A nanobody against a DUF2508 domain-containing protein

The surface that the nanobody covered on this DUF2508 domain-containing protein from Eubacteriales was almost entirely helical, with a short stretch of loop. Isoleucines and aromatic rings lay among polar and charged side chains, many of them basic.

The target sequence was: MPTNTNHHYEADVYLRSSYSDLITEIALVRKEIEAADNLFQNASDPDLIDSYIFQGNAARKRYSFLIKQAKRTPALT

The starting nanobody was: QWQLVESGGGLVQAGGSLRLSCTASGFTFSSSIMGWYRQTAGNEREWVAFINSKGATAYADSVKGRFTISRDNAKNTVYLQMNSLKPEDTAVYYCAARGAPRGILAEDLDYWGQGTPVTVSS

Modelled complex:
């Protein structure tokens, strides 16, 4: 979590906007993960099952990346 | 409070077999996607096998034909039967359940056990 207060005002405003976009993207990726899991729960065809497993795993990687970025960005309303 | 407890890990010779077990509590096991992952030091966890609530399974290419995932909903237990083990299968094996997120910045979206170490000697 960044604690540096030496940023320019313009940089602070930019960081606040970036953090809000990041939180929005995290919420979207959570929905993608839920969707992939639900698809796997209802699947029986082996090719579809493989597709949904890869889909869910890819979304989880994106989620992990976004969470790391959010932890580097100061929390803003 | 959910809990996943793995057992059955240990030391085994190459070509041997082990059966891992994972007992679940604190969530509706019979409707959950269950899986096994494994991790070697310095690497990310890799998926090994998944089983959905209806018993459909998926396996990583590296274990197909050698490993079998199964579930016993009456015992809230998922199993991983590992046959024809190779030294490359040496890892800590984790049981996982696909779960709901716990807060907006939660790093793990799934439920995880503590892991059970498996060592396959050459």
């Amino acid at each position: 979590m960044p604690t540096n207060t030496n940023h320019h005002y313009e940089a602070d405003v930019y960081l606040r906007s970036s953090y809000s976009d990041l939180i929005t993207e995290i919420a979207l990726v959570r929905k993608e993960i839920e969707a992939a899991d639900n698809l796997f729960q209802n699947a029986s065809d082996p090719d579809l099952i493989d597709s949904y497993i890869f889909q869910g795993n890819a979304a989880r990687k994106r989620y992990s990346f976004l969470i790391k970025q959010a932890k580097r960005t100061p929390a803003l309303t | 409070q959910w809990q996943l407890v793995e057992s059955g890990g240990g030391l085994v010779q190459a070509g041997g077999s082990l059966r891992l077990s994972c007992t679940a509590s604190g969530f509706t096991f019979s409707s959950s996607i269950m899986g096994w992952y494994r991790q070697t030091a310095g690497n990310e966890r890799e998926w090994v096998a998944f089983i959905n609530s209806k018993g459909a399974t998926a396996y990583a290419d590296s274990v197909k034909g050698r490993f079998t995932i199964s579930r016993d909903n009456a015992k809230n237990t998922v199993y991983l039967q590992m046959n024809s083990l190779k030294p490359e299968d040496t890892a800590v094996y984790y049981c996982a359940a696909r779960g709901a997120p716990r807060g907006i910045l939660a790093e793990d979206l799934d439920y995880w056990g503590q892991g059970t170490p498996v060592t396959v000697s050459s």

All structures and outcomes were computed rather than measured, with each mutation's effect inferred from a predicted interface. Residues are numbered sequentially along each chain, not by an antibody scheme. Each candidate was made from the best design so far, and its mutations were kept only if the prediction improved.

At the start, the binder's CDR1 and CDR2 gathered around target Phe40 and Gln41, while CDR3 reached target residues including Arg30, Asp37, Arg60 and Tyr63.

The first candidate combined R98Q, A106T and L109F in CDR3 and was predicted to diminish binding sharply. Binder Arg98 had formed a salt bridge with target Asp37, while the Ala106 backbone and Leu109 side chain had both met target Tyr63. The variant could not be placed reliably, so the cause remained unclear.

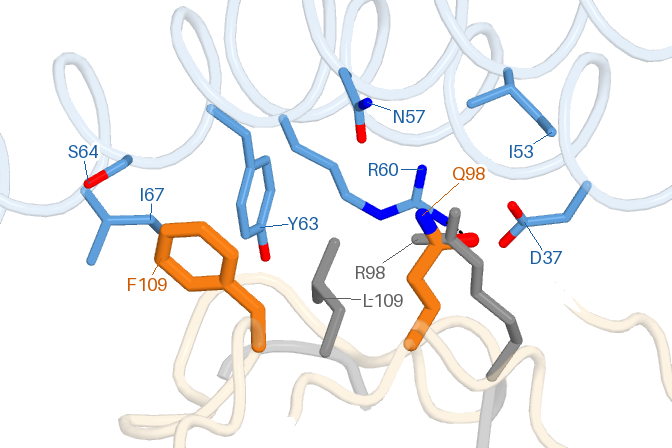
R98Q and L109F are shown with old side chains in gray, new ones in orange and target residues, including Asp37, Arg60 and Tyr63, in blue. In every panel, a dashed line is a polar contact in that particular model; a bond that most other predictions lack is treated as absent in the text.

T57F, in CDR2, left predicted binding about the same. Threonine and phenylalanine alike only grazed target Ile49, so the ring apparently found little to bury itself against. It was not kept.

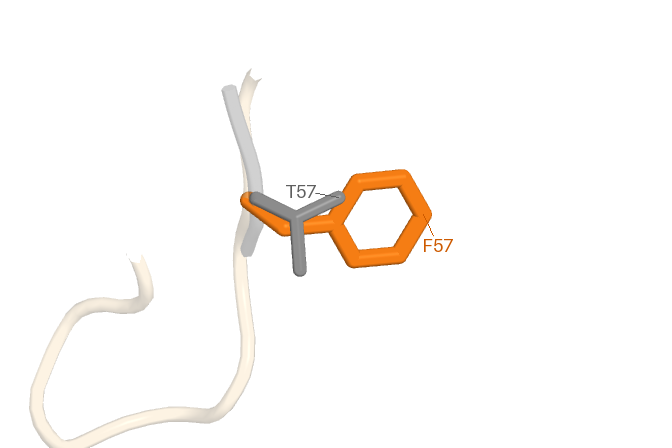
T57F is shown with no target residue near enough to be drawn.

Together, the CDR3 mutations R98Y, P101W and D110N were predicted to diminish binding. Binder Tyr98 still lay against target Asp37 and Arg60, and Trp101 met target Glu34 where proline had met Arg30. However, the salt bridges from binder Arg98 to target Asp37 and from binder Asp110 to target Arg60 were gone, and new contacts elsewhere seemingly did not compensate.

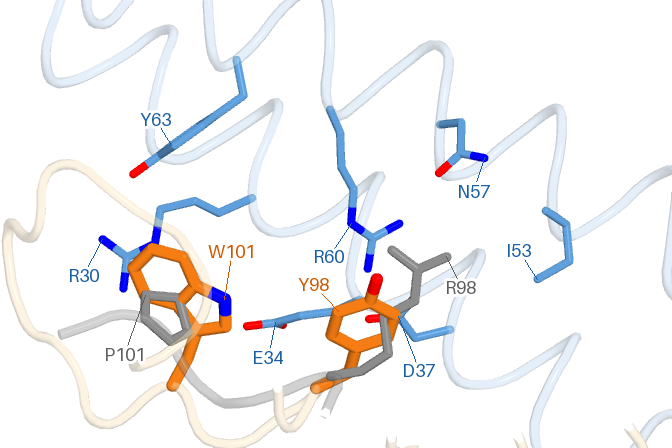
R98Y and P101W appear with target residues including Arg30, Glu34, Asp37 and Arg60.

A candidate with N52M in CDR2 and G103Y and E107M in CDR3 was predicted to diminish binding greatly. Binder Asn52 had hydrogen-bonded to the backbone of target Phe40, the Gly103 backbone had bonded to target Arg30, and Glu107 had paired with target Lys71. Methionine could reproduce neither side chain's polar contact, but no dependable pose emerged to show which change mattered.

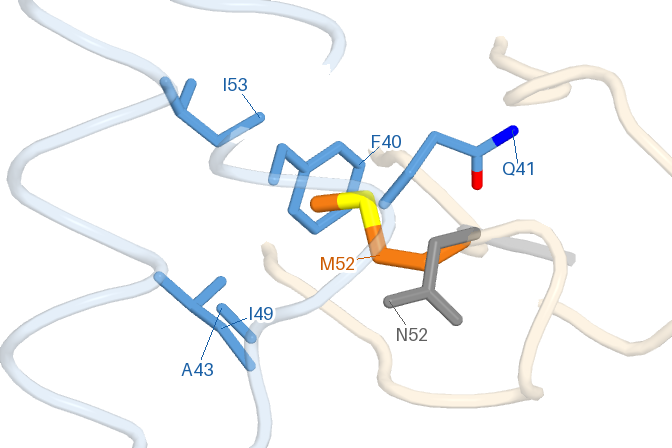
N52M is laid onto the earlier design's pose, near target Phe40, Gln41 and Ala43.

The CDR2 mutation A58G was predicted to boost binding, and this candidate became the best design so far. Alanine had skimmed target Ile49, Asp50 and Ile53, and glycine skimmed only the latter two. Elsewhere, binder Glu44 gained a salt bridge to target Lys68 and binder Leu105 settled against target Ile23, although Arg98 lost its hydrogen bond to target Asn57. Removing the methyl group may have let the nanobody seat itself better.

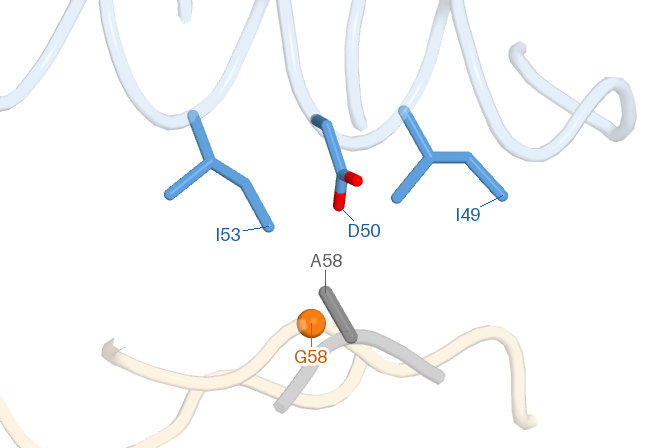
A58G is shown beside target Ile49, Asp50 and Ile53.

L105I, in CDR3, diminished predicted binding. Leucine had rested against target Ile23, Ile67 and Leu76, whereas isoleucine barely reached the first two. Since the isomers differ in where they branch, this hydrophobic patch appeared sensitive to shape.

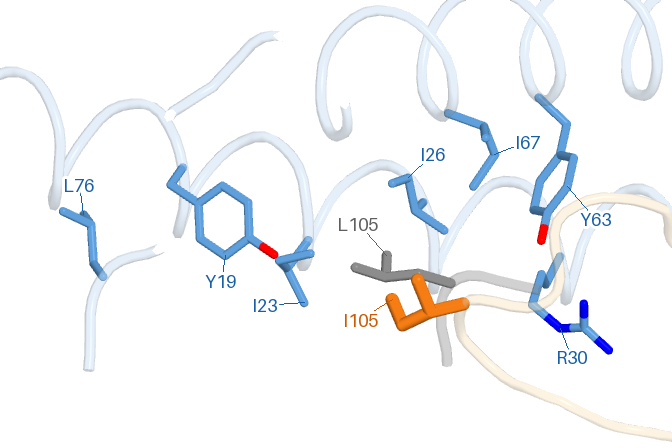
L105I appears among target residues including Ile23, Ile67 and Leu76.

Combining S31T in CDR1 with E107W and L109T in CDR3 was predicted to diminish binding. Binder residue 31 kept its backbone hydrogen bond to target Gln41. Trp107 gave up the salt bridge to target Lys71, and Thr109 lost leucine's packing against target Ile33 and Tyr63. Neither found a lasting partner, so both were plausible causes.

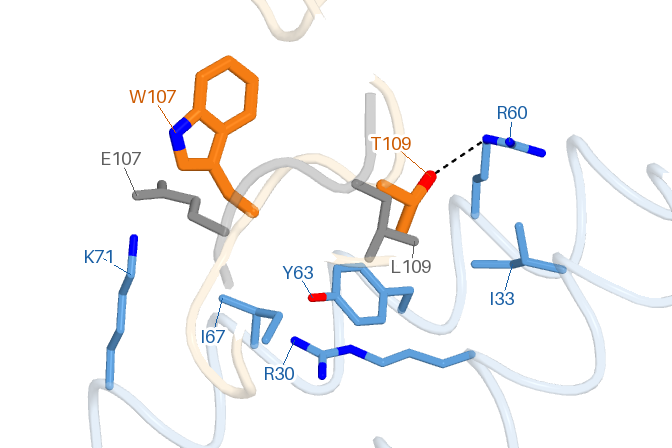
L109T and E107W are shown with target residues including Ile33, Tyr63 and Lys71.

I33Q in CDR1, with L105I and E107L in CDR3, also diminished modelled binding. Binder Gln33 preserved the packing and added a hydrogen bond to the backbone of target Asp37. However, Ile105 made no stable contact, Leu107 could not pair with target Lys71, and backbone hydrogen bonds to target Gln41 and Arg30 disappeared. L105I had already been unfavorable alone, leaving the glutamine's own effect uncertain.

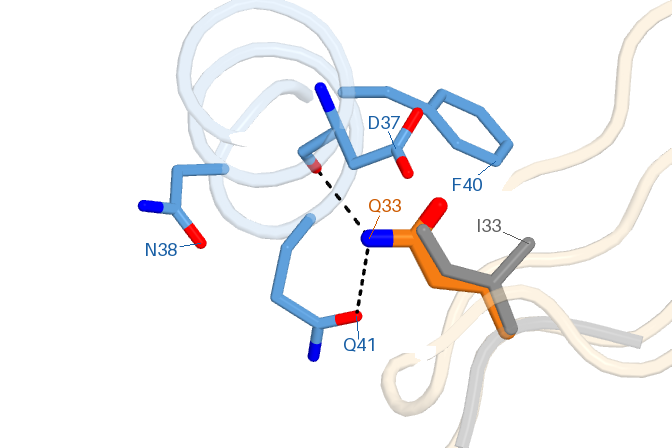
I33Q is shown beside target Asp37, Asn38, Phe40 and Gln41.

D110F, in CDR3, was predicted to boost binding and was carried forward with A58G. The aspartate's salt bridge to target Arg60 gave way to packing against the same residue. Arginine offers a flat guanidinium group and an aliphatic stem as well as a charge, and an aromatic ring may have used that surface at a lower cost in desolvation.

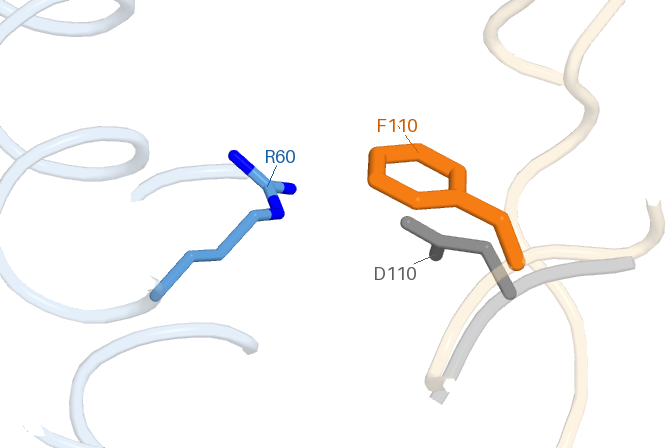
D110F appears next to target Arg60.

With N52V in CDR2, predicted binding diminished steeply, and the model found no convincing placement. Asparagine had nestled against target Phe40 and Gln41 while hydrogen-bonding to the Phe40 backbone. Valine's branched, nonpolar side chain cannot make that bond, which probably contributed to the loss.

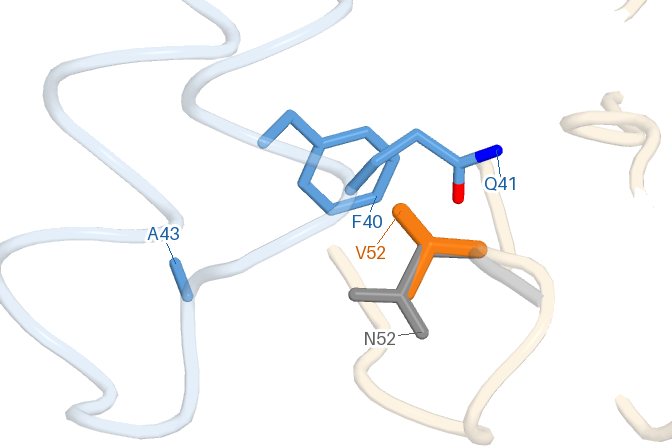
N52V is overlaid on the earlier design's pose, with target Phe40, Gln41 and Ala43.

I51Y and A56R in CDR2, together with F110H in CDR3, were predicted to diminish binding severely. Binder Ile51 had only brushed target Phe40, while Ala56 had leaned on target Ile49 and Phe110 on target Arg60. Without a trustworthy pose, the effects of added bulk, added charge and a more polar ring could not be separated.

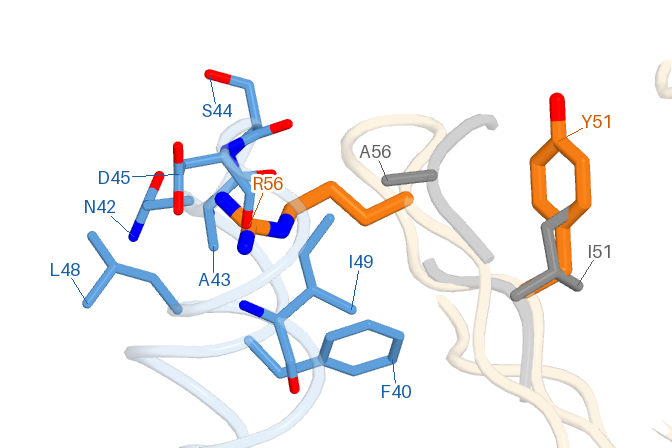
A56R and I51Y are laid onto the earlier design's pose, near target Phe40, Ser44 and Ile49.

A56Y in CDR2, with R98Q and P101A in CDR3, was predicted to boost binding, and all three entered the best design so far. Binder Tyr56 covered target Ser44 as well as Ile49, and binder Asn52 gained a hydrogen bond to the backbone of target Ala43. Gln98 replaced the salt bridge to target Asp37 with a hydrogen bond, removing a positive charge from beside target Arg60. Ala101 retained little of proline's contact with target Arg30. Broader packing or reduced repulsion could have explained the gain, but no mutation was tested alone.

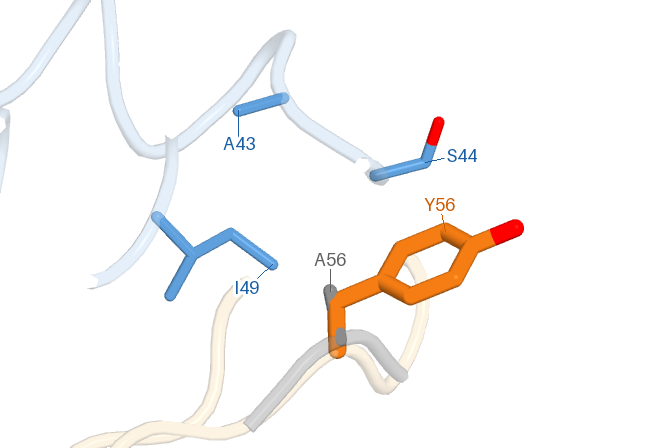
A56Y is shown with target Ala43, Ser44 and Ile49.

The CDR1 mutation I33A diminished predicted binding. The binder's isoleucine had spanned target Asp37, Phe40 and Gln41, whereas alanine no longer reached Asp37, presumably leaving this part of the interface less well filled.

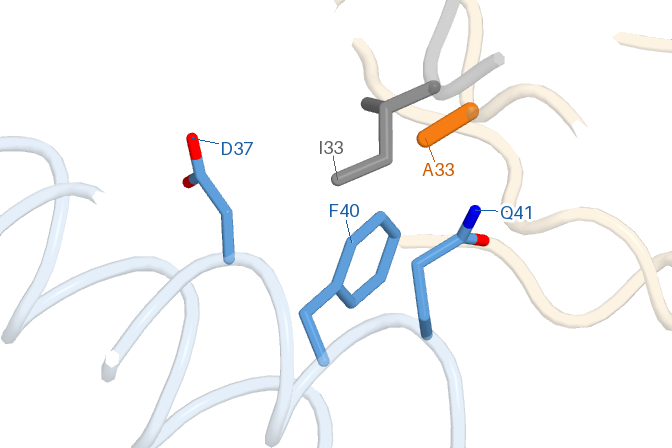
I33A appears beside target Asp37, Phe40 and Gln41.

G58Y, in CDR2, was predicted to diminish binding greatly. Tyrosine did more locally than glycine, pressing against target Ile49, Asp50 and Ile53 and hydrogen-bonding to Asp50. Yet binder Lys64 lost its salt bridge to that aspartate, and binder Leu105 lost its packing against target Ile23 and Ile67. As A58G had suggested, bulk here seemed to disturb the fit elsewhere.

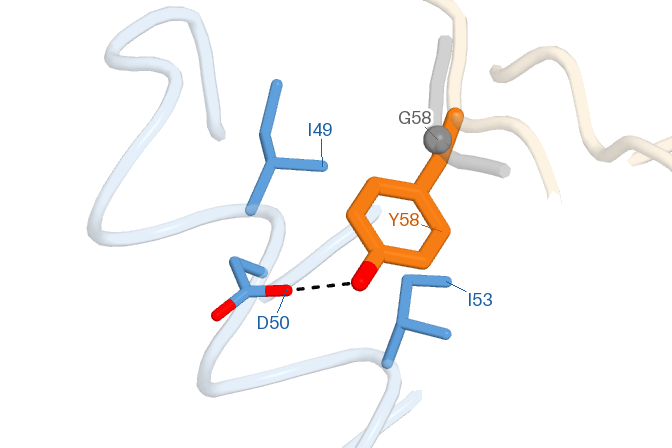
G58Y is shown with target Ile49, Asp50 and Ile53.

A106T, in CDR3, made no appreciable difference to predicted binding and was set aside. The hydrogen bond to target Tyr63 came from the binder's backbone and survived the change of side chain.

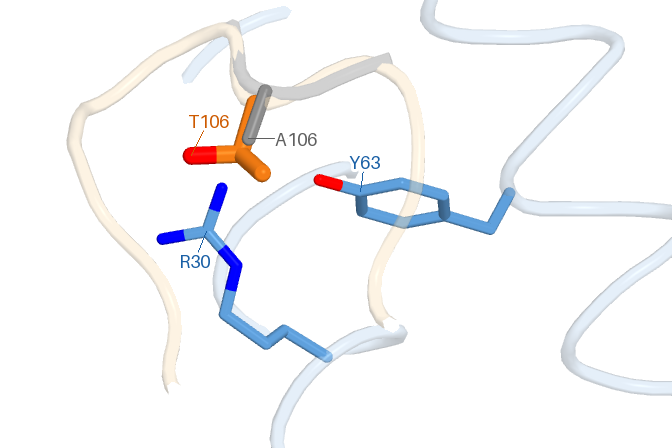
A106T appears near target Arg30 and Tyr63.

S31L, G58I and A106S, one in each CDR, were predicted to diminish binding drastically. Binder residues 31 and 106 had bonded through their backbones to target Gln41 and Tyr63, while Gly58 had lain close to target Ile49 and Ile53. The G58Y result made bulk at position 58 a reasonable suspect, although no reliable structure supported this.

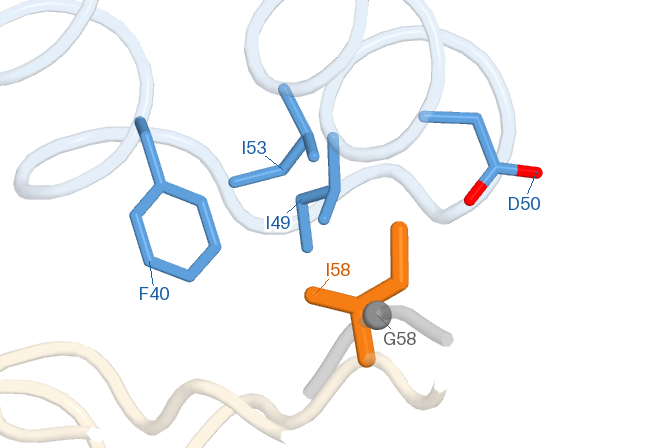
G58I is overlaid on the earlier design's pose, with target Phe40, Ile49, Asp50 and Ile53.

After S32K in CDR1, predicted binding was essentially unchanged, and the mutation was not retained. Lysine, like serine, made only glancing contact with target Gln41, and its charge found no partner on the target.

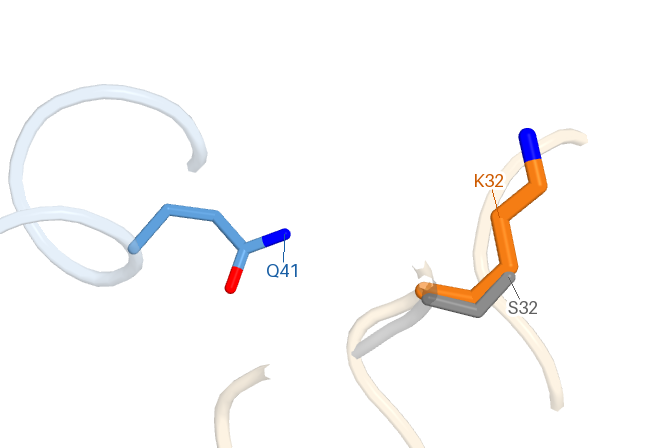
S32K is shown beside target Gln41.

The best design overall carried A56Y, A58G, R98Q, P101A and D110F. Its interface was modelled with confidence, and it was predicted to bind far better than the starting nanobody.

Its sequence was: QWQLVESGGGLVQAGGSLRLSCTASGFTFSSSIMGWYRQTAGNEREWVAFINSKGYTGYADSVKGRFTISRDNAKNTVYLQMNSLKPEDTAVYYCAAQGAARGILAEDLFYWGQGTPVTVSS

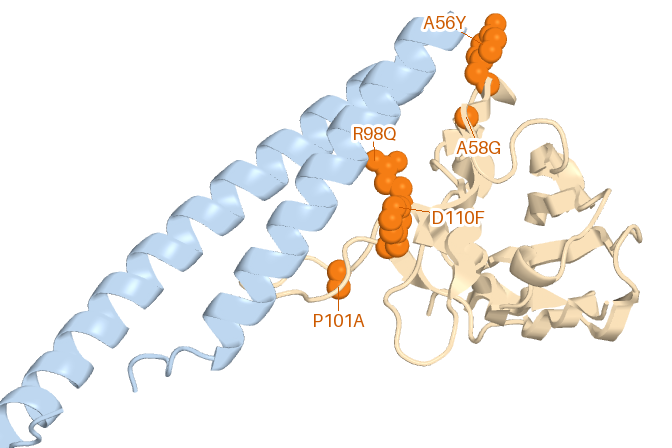
The whole final complex is shown with the target in pale blue, the binder in pale orange and the side chains that differ from the start as orange spheres.

The predictions favored a binder that enclosed target Phe40 and Gln41, with a hydrogen-bonding asparagine at position 52, a space-filling side chain such as isoleucine at 33, and aromatic Phe50. They preferred glycine at binder position 58, leucine at 105 against target Ile23 and Ile67, and phenylalanine at 110 against target Arg60. Tyrosine at 56 and neutral glutamine at 98 were favored as part of a set with Ala101. The best design also retained binder Leu109 against target Ile33 and Tyr63, and salt bridges from binder Glu44 and Glu107 to the target's lysines and from binder Lys64 to target Asp50, though none of these residues was mutated alone.

The changes to avoid, by these predictions, were bulk at binder position 58, a nonpolar residue at 52, truncation at 33 and beta-branching at 105. The substitutions tried singly at 32, 57 and 106 offered no evident gain.